Engineer: The target is the bacterial lipoprotein NlpI: MKPFLRWCFVATALTLAGCSNSAWRKSEVLAVPLQPTLQQEVILARMEQILASRALTDDERAQLLYERGVLYDSLGLRALARNDFSQALAIRPDMPEVFNYLGIYLTQAGNFDAAYEAFDSVLELDPTYNYAHLNRGIALYYGGRAKLAQDDLLAFYQDDPQ

The starting nanobody, numbered sequentially like the target, is: QLQLVESGGGLVQAGGSMRLSCAASGTIGGYKMGWHRQAPGKQRELVARIIADKTRYDDSVKGRFTISRDNTKNTVYLQMNSLKVEDTAVYYCAAFDPIKALRNLENYDYWGQGTQVTVSS

This is the structural model for those sequences.
Amino acid sequence: MKPFLRWCFVATALTLAGCSNSAWRKSEVLAVPLQPTLQQEVILARMEQILASRALTDDERAQLLYERGVLYDSLGLRALARNDFSQALAIRPDMPEVFNYLGIYLTQAGNFDAAYEAFDSVLELDPTYNYAHLNRGIALYYGGRAKLAQDDLLAFYQDDPQ
Amino acid sequence: QLQLVESGGGLVQAGGSMRLSCAASGTIGGYKMGWHRQAPGKQRELVARIIADKTRYDDSVKGRFTISRDNTKNTVYLQMNSLKVEDTAVYYCAAFDPIKALRNLENYDYWGQGTQVTVSS
Repeated sequence: MKPFLRWCFVATALTLAGCSNSAWRKSEVLAVPLQPTLQQEVILARMEQILASRALTDDERAQLLYERGVLYDSLGLRALARNDFSQALAIRPDMPEVFNYLGIYLTQAGNFDAAYEAFDSVLELDPTYNYAHLNRGIALYYGGRAKLAQDDLLAFYQDDPQ
Repeated sequence: QLQLVESGGGLVQAGGSMRLSCAASGTIGGYKMGWHRQAPGKQRELVARIIADKTRYDDSVKGRFTISRDNTKNTVYLQMNSLKVEDTAVYYCAAFDPIKALRNLENYDYWGQGTQVTVSS
């Protein structure tokens, strides 16, 4: 799980800031789902088997749904990722990383007011989630509220020392 | 599909207390829930909101109002203390659903019909 999440971060950093822990693929250029590697297919099959198990606590189930959603996202399978993220939030609503993914999807869909609300939920849950400031600023900018976007962009760059 | 019904409004004297309830027709655990109000001749404004166990308040009500929820009853509450005449408004319960917004539903919020709160001097 850990190396996969780092690979996702590297591969998708160019299209929208705050692809935190996302799978690393170049899907943003073509908007075409990527083919999974054999290793990714094995991981997906194992996740499905574990999720079918009755041995999981609610917390473990929510976490695994989130992780499978991240893998689906890395493959450009946004509808499957969205379904897993929805199920994760239904179990454990205090998952700022899930709201962050949904906000990115809303930004890409052009629903900037809903994107703002999703990123605002990230910051309400975790005020230290620095990439949410960048993402919220982007949503504000494209939503026609550029002056408010400056506040978020300033907050992001002041907390990200590079 | 989620339906929200407010109750508990009415007339109260300044300095008094009142509790509003918002009953939901389904599970609310995954939603950001909020209370908004609209005074006569004014725009609707946010009063308080809750996501998981995190709460936020408008500055005009901070310290006087408390938002809470009971997921087992699918109900959100607004406890209003030290009420002022300027708190007079129709109070609306709302829910934000990012999944509904992604399915290209222009109305990504669910709203109740509102309950009147009138604070007399």

Analyst: Every structure and effect on binding here is computed rather than measured, reflecting how a prediction model judges the interface.

Engineer: The first mutant swaps R to E at position 56 and L to D at position 102. Binder R56 touches target E124, and binder L102 rests against target R82, Y105 and L106.

Analyst: It ranks far lower than the start, which remains the parent. The model cannot place it reliably. Repulsion from target E124 and a charge among hydrophobic residues could both contribute.

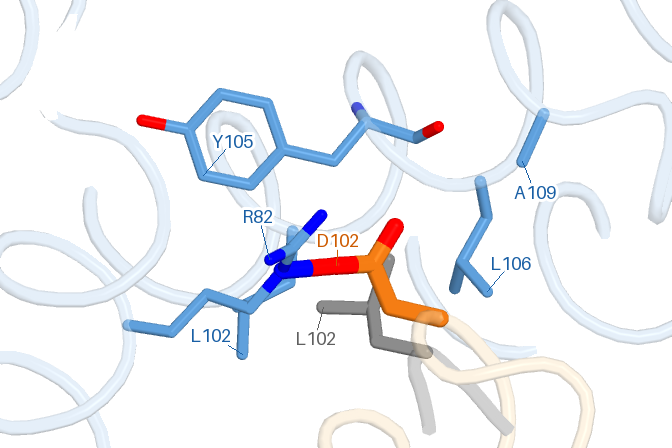
L to D at position 102, old side chain gray and new orange, with target R82, L102, Y105 and L106 in blue. Throughout, dashed lines are the polar contacts of just the one model drawn; the text counts only contacts that most of the models share.

Engineer: What about I to R at position 51 with L to V at position 102? Binder I51 lies against target F99, S121 and L125.

Analyst: That scores far below the parent. In a shifted pose, binder R51 hydrogen-bonds to target S121, and binder V102 meets target R82, F85, S86 and L102. Lost hydrophobic packing at 51 is one plausible cost.

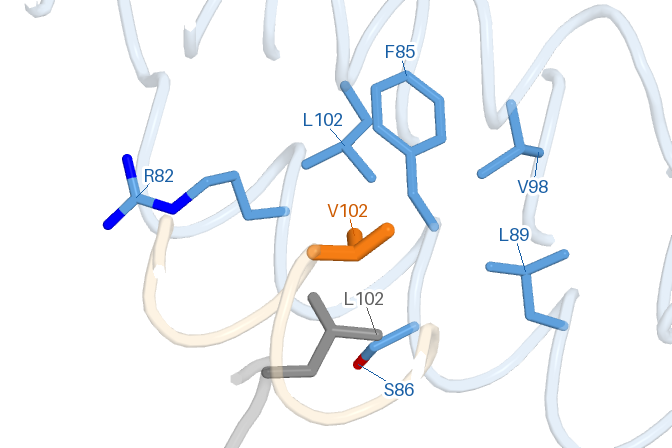
L to V at position 102, old binder overlaid on the new pose, near target R82, F85 and S86.

Engineer: And I to V at position 51 with A to Q at position 101? That alanine only grazes target L106, N111 and A114.

Analyst: A far poorer predicted binder. Without a dependable pose, contacts cannot explain why.

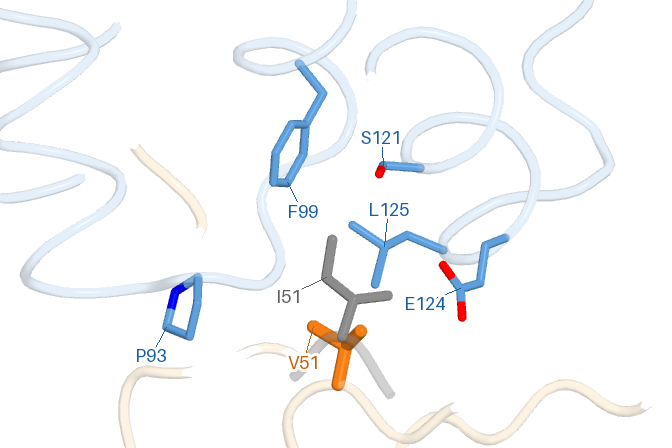
I to V at position 51, near target F99, S121 and L125.

Engineer: Next is I to F at position 51 with I to S at position 99. Binder I99 contacts target R82, S86 and L102.

Analyst: It ranks about level, and the parent stays. The phenylalanine keeps position 51's partners, suggesting room for a larger hydrophobic group, while the serine hydrogen-bonds with target S86. The pose shifts, taking binder F96 off target A114, E117 and A118.

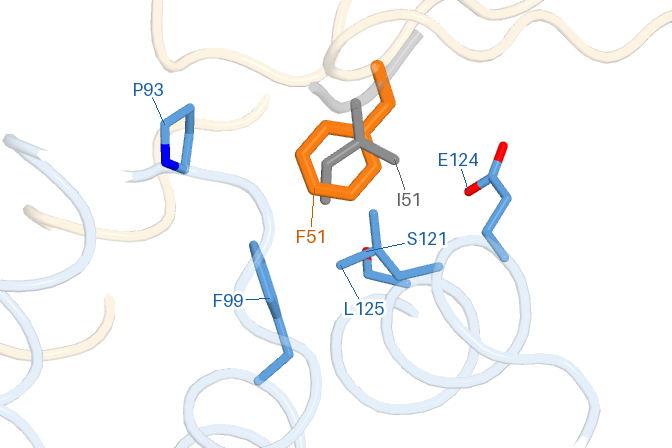
I to F at position 51, beside target F99, S121 and L125.

Engineer: How about R to H at position 49 with I to S at position 51? Binder R49 forms salt bridges with target E117, D120 and E124.

Analyst: It is inferior by the score. The pose moves, the histidine hydrogen-bonds to target D120 and E124, and the serine finds no stable partner. Those bonds probably cannot replace the lost salt bridges and packing.

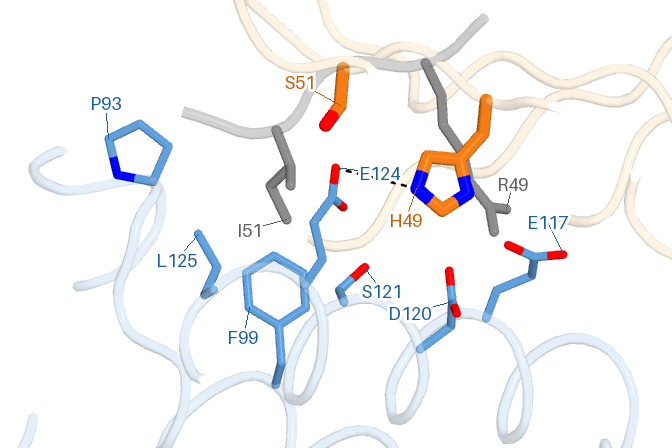
R to H at position 49 and I to S at position 51, with target F99, D120 and E124.

Engineer: What does R to Q at position 103 do alone? That arginine sits near target R82, another positive charge.

Analyst: The mutant scores about the same and is not kept. The glutamine makes no lasting contact, so the repulsion it removes probably matters little.

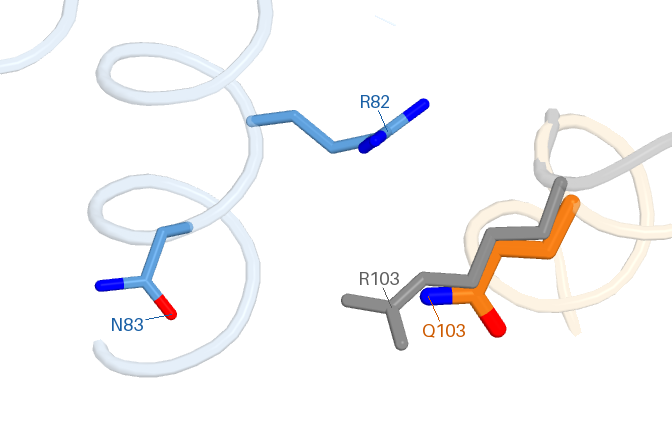
R to Q at position 103, near target R82 and N83.

Engineer: Take R to Q at position 56, beside target E124, with L to P at position 102, beside target Y105 and L106.

Analyst: By the model, it is far less likely to bind. No reliable pose emerges. Proline may distort CDR3 while removing leucine's packing, but neither swap is isolated.

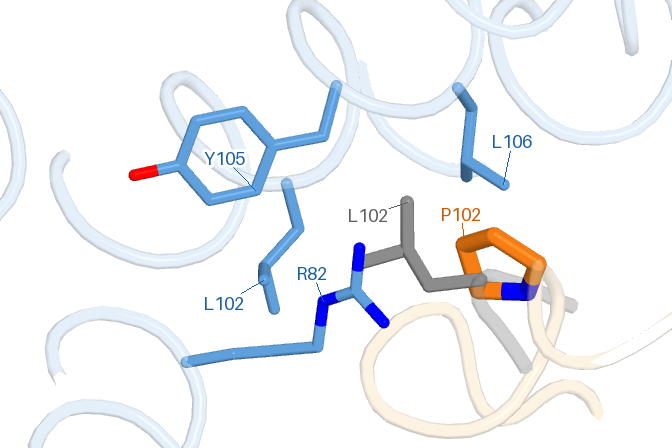
L to P at position 102, with target R82, Y105 and L106.

Engineer: Suppose both packing sites stay hydrophobic, with I to V at position 51 and L to Y at position 102?

Analyst: The pair ranks far lower. The valine touches target F99, E124 and L125. The tyrosine hydrogen-bonds to target R82 and meets target Y105 and A109. These contacts do not readily explain the drop, though exact shape may matter.

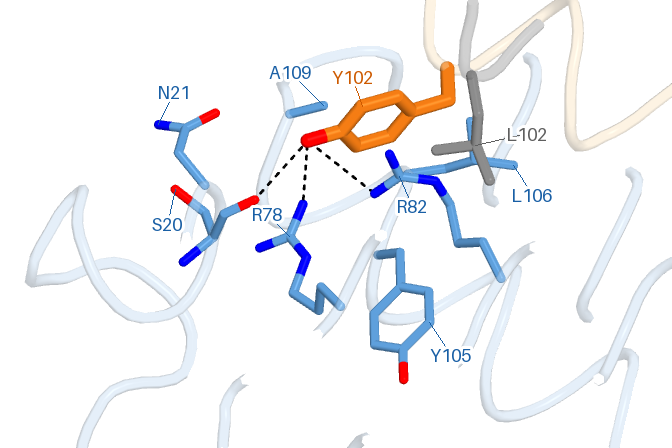
L to Y at position 102, among target R82, Y105 and A109.

Engineer: And I to V at position 99 with L to N at position 102? Both old residues touch target R82.

Analyst: It scores below the parent. The valine retains only target S86, while the asparagine contacts target R82 and L106 and hydrogen-bonds to the backbone of target L102. Reduced hydrophobic contact is a likely cause.

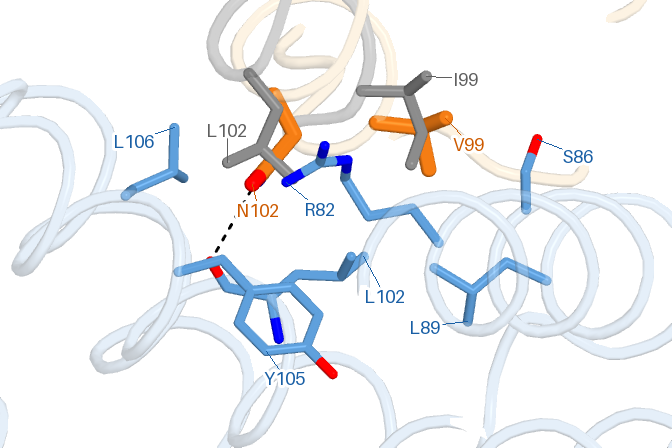
I to V at position 99 and L to N at position 102, with target R82, S86, L102 and L106.

Engineer: Now A to W at position 52, again with I to V at position 99. Binder A52 sits against target P93 and D94.

Analyst: This ranks higher and becomes the parent. The tryptophan keeps those partners, perhaps covering them more fully. The pose shifts: the valine meets target L89 and A90, and binder F96 leaves target A114, E117 and A118 for target L102. Neither swap can take sole credit.

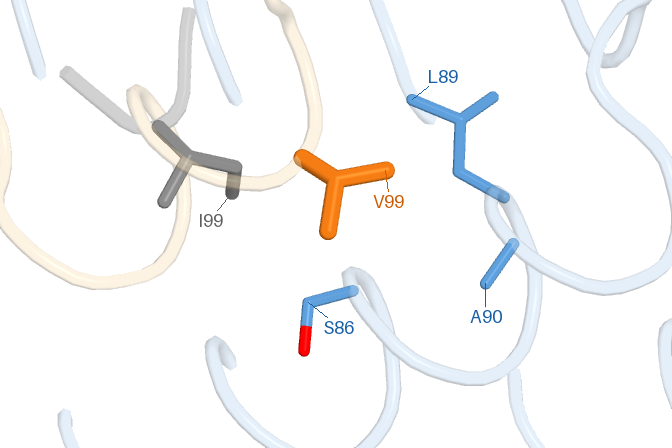
I to V at position 99, old binder overlaid on the new pose, with target S86, L89 and A90.

Engineer: What of K to R at position 32 with R to Y at position 56? In this parent, both old residues form salt bridges with target D120 and E124. The lysine also bonds to target E117 and S121, and binder R56 lies near target R136.

Analyst: The mutant is superior by the score, so both swaps carry forward. Binder R32 keeps the salt bridge to target E117 and hydrogen bonds to its backbone and to target S121. The tyrosine rests on target E124. Relieving repulsion from target R136 may help, although the swaps' effects cannot be separated.

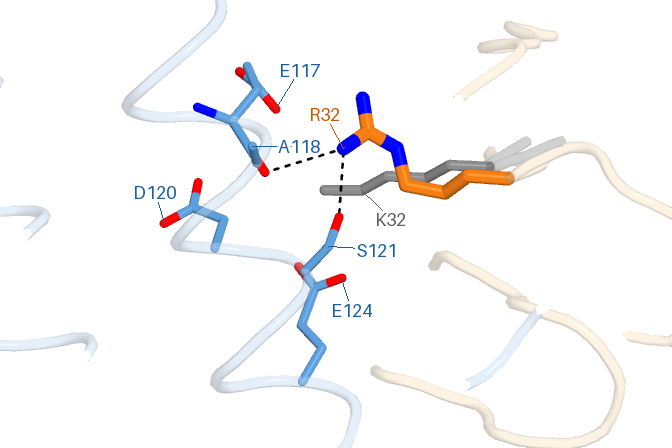
K to R at position 32, with target E117, D120, S121 and E124.

Engineer: Next, R to N at position 49 and K to F at position 54. The arginine now pairs with target E117 and E124, and the lysine touches target L125.

Analyst: That is a far poorer predicted binder, with no trustworthy placement. Removing two positive charges near an acidic surface could account for it.

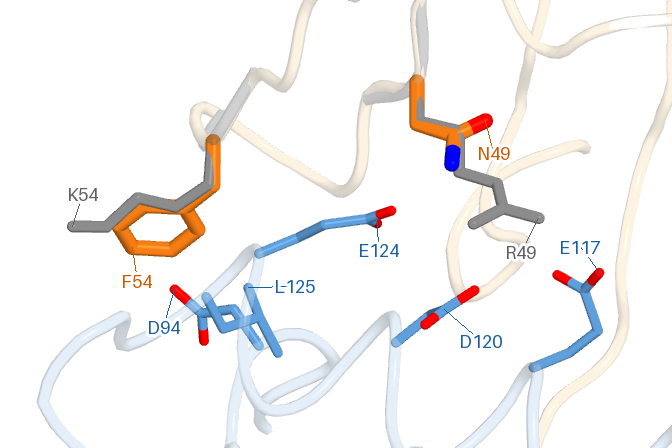
R to N at position 49 and K to F at position 54, overlaid on the parent's pose, with target E117, E124 and L125.

Engineer: How about I to L at position 51 with K to Y at position 54? The isoleucine currently contacts target D94, F99, S121 and L125.

Analyst: It scores far below the parent. The leucine keeps only target F99 and L125, while the tyrosine touches target L125 and hydrogen-bonds to target D94. Altered shape or lost charge may be responsible, but the contacts leave this open.

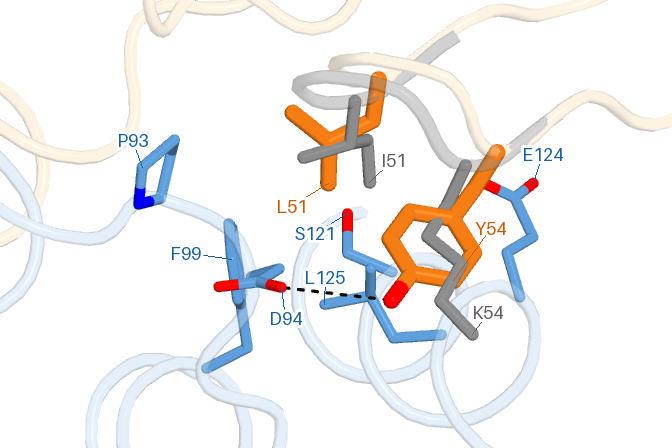
I to L at position 51 and K to Y at position 54, with target D94, F99 and L125.

Engineer: Consider W to R at position 52 with L to D at position 102. The tryptophan covers target P93 and D94. The leucine now nestles among target F85, S86, L89 and L102, its backbone bonding to target R82.

Analyst: Binding is far less likely, by the model, and the pose is uncertain. Burying aspartate in that largely hydrophobic patch is probably costly, and losing tryptophan may add to it.

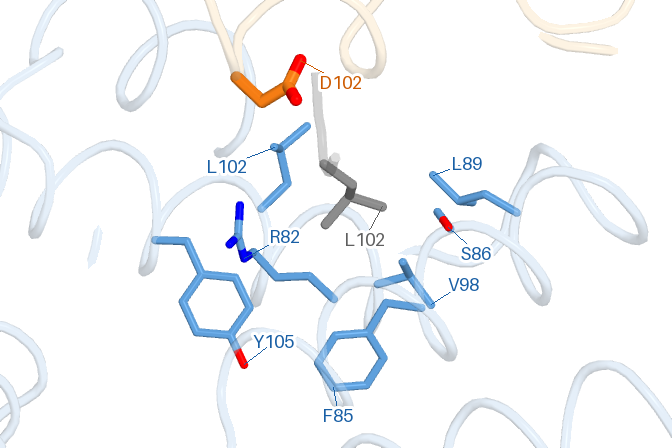
L to D at position 102, overlaid on the parent's pose, with target F85, L89 and L102.

Engineer: And R to I at position 32 with I to N at position 51? The arginine bonds to target E117 and S121, and the old isoleucine's partners include target F99 and L125.

Analyst: It is far inferior by the score. Binder I32 only brushes target E117 and S121, and binder N51 just hydrogen-bonds to target S121. Each site seems to get the chemistry suited to the other.

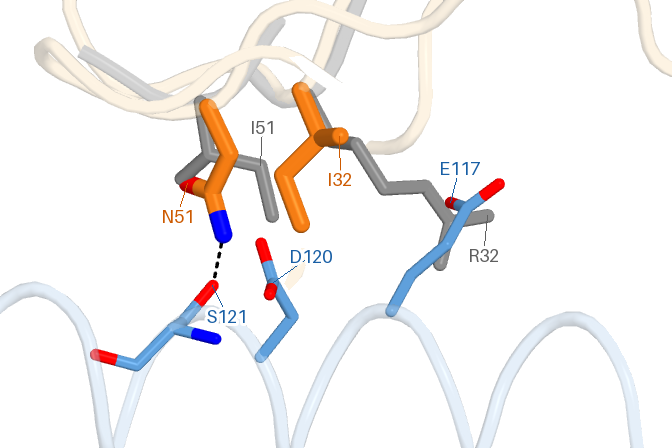
R to I at position 32 and I to N at position 51, old binder overlaid on the new pose, with target E117, D120 and S121.

Engineer: What about G to T at position 30? The glycine scarcely reaches target P93.

Analyst: It is a better predicted binder and the new parent. The threonine lies against target A90 and P93, and binder I51 also gains target P93. This lone swap earns the credit, probably by filling space glycine leaves empty.

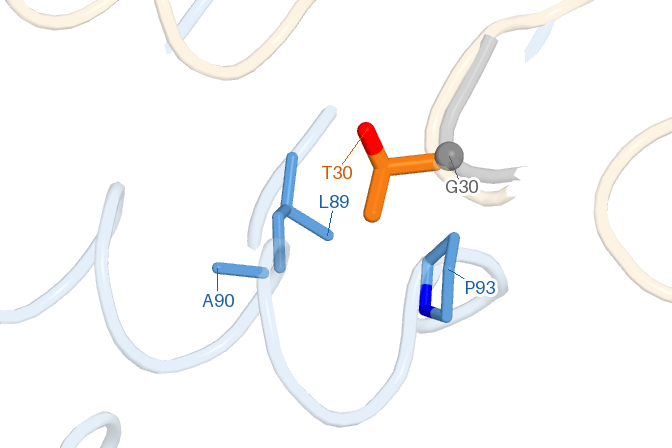
G to T at position 30, with target L89, A90 and P93.

Engineer: Then R to L at position 32, where arginine pairs with target E117, and Y to E at position 56, where tyrosine rests on target E124?

Analyst: That ranks far lower. The leucine merely skims target S121, and the glutamate puts negative charge against target E124. Lost polar bonds and added repulsion are the likely costs.

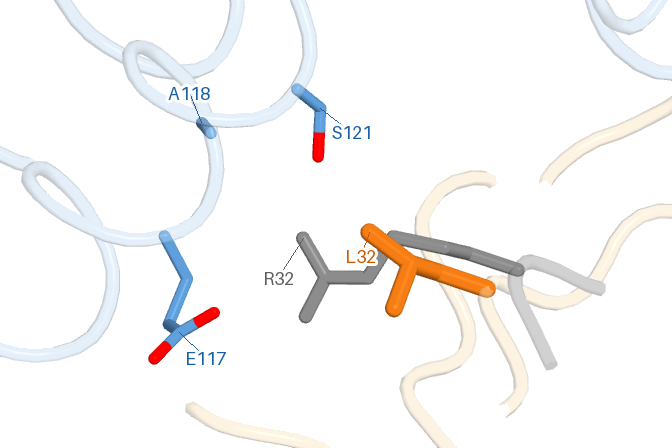
R to L at position 32, with target E117, A118 and S121.

Engineer: Which design ranks highest overall?

Analyst: The one combining G to T at position 30, K to R at position 32, A to W at position 52, R to Y at position 56 and I to V at position 99. It scores far above the start, with a confidently predicted interface: QLQLVESGGGLVQAGGSMRLSCAASGTIGTYRMGWHRQAPGKQRELVARIIWDKTYYDDSVKGRFTISRDNTKNTVYLQMNSLKVEDTAVYYCAAFDPVKALRNLENYDYWGQGTQVTVSS

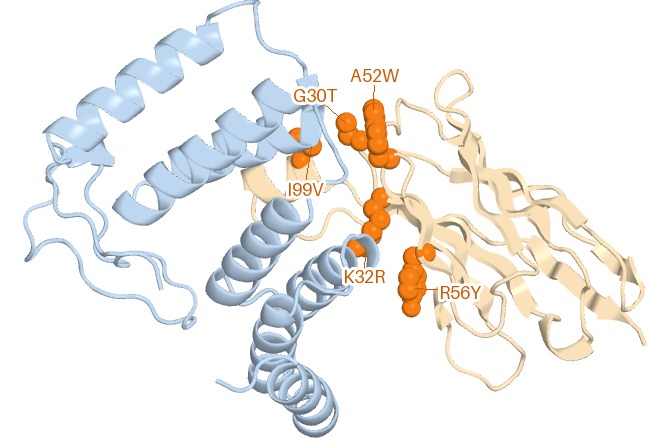
The final complex, target pale blue and binder pale orange, with side chains that differ from the start as orange spheres.

Engineer: So what does this target want from a binder?

Analyst: The predictions favor arginines at binder positions 32 and 49, facing the acidic patch of target E117 and E124, with neutral binder Y56 alongside. They also favor close packing: binder T30 and W52 around target P93, binder I51 on target F99 and L125, and binder P98, V99 and L102 around target L89.

They disfavor losing either arginine, an acid at binder position 56, and polar residues at 51, where only phenylalanine appears in a mutant that holds level. Every mutant replacing binder L102 ranks lower too. These warnings all come from paired swaps, so each position's share remains an inference.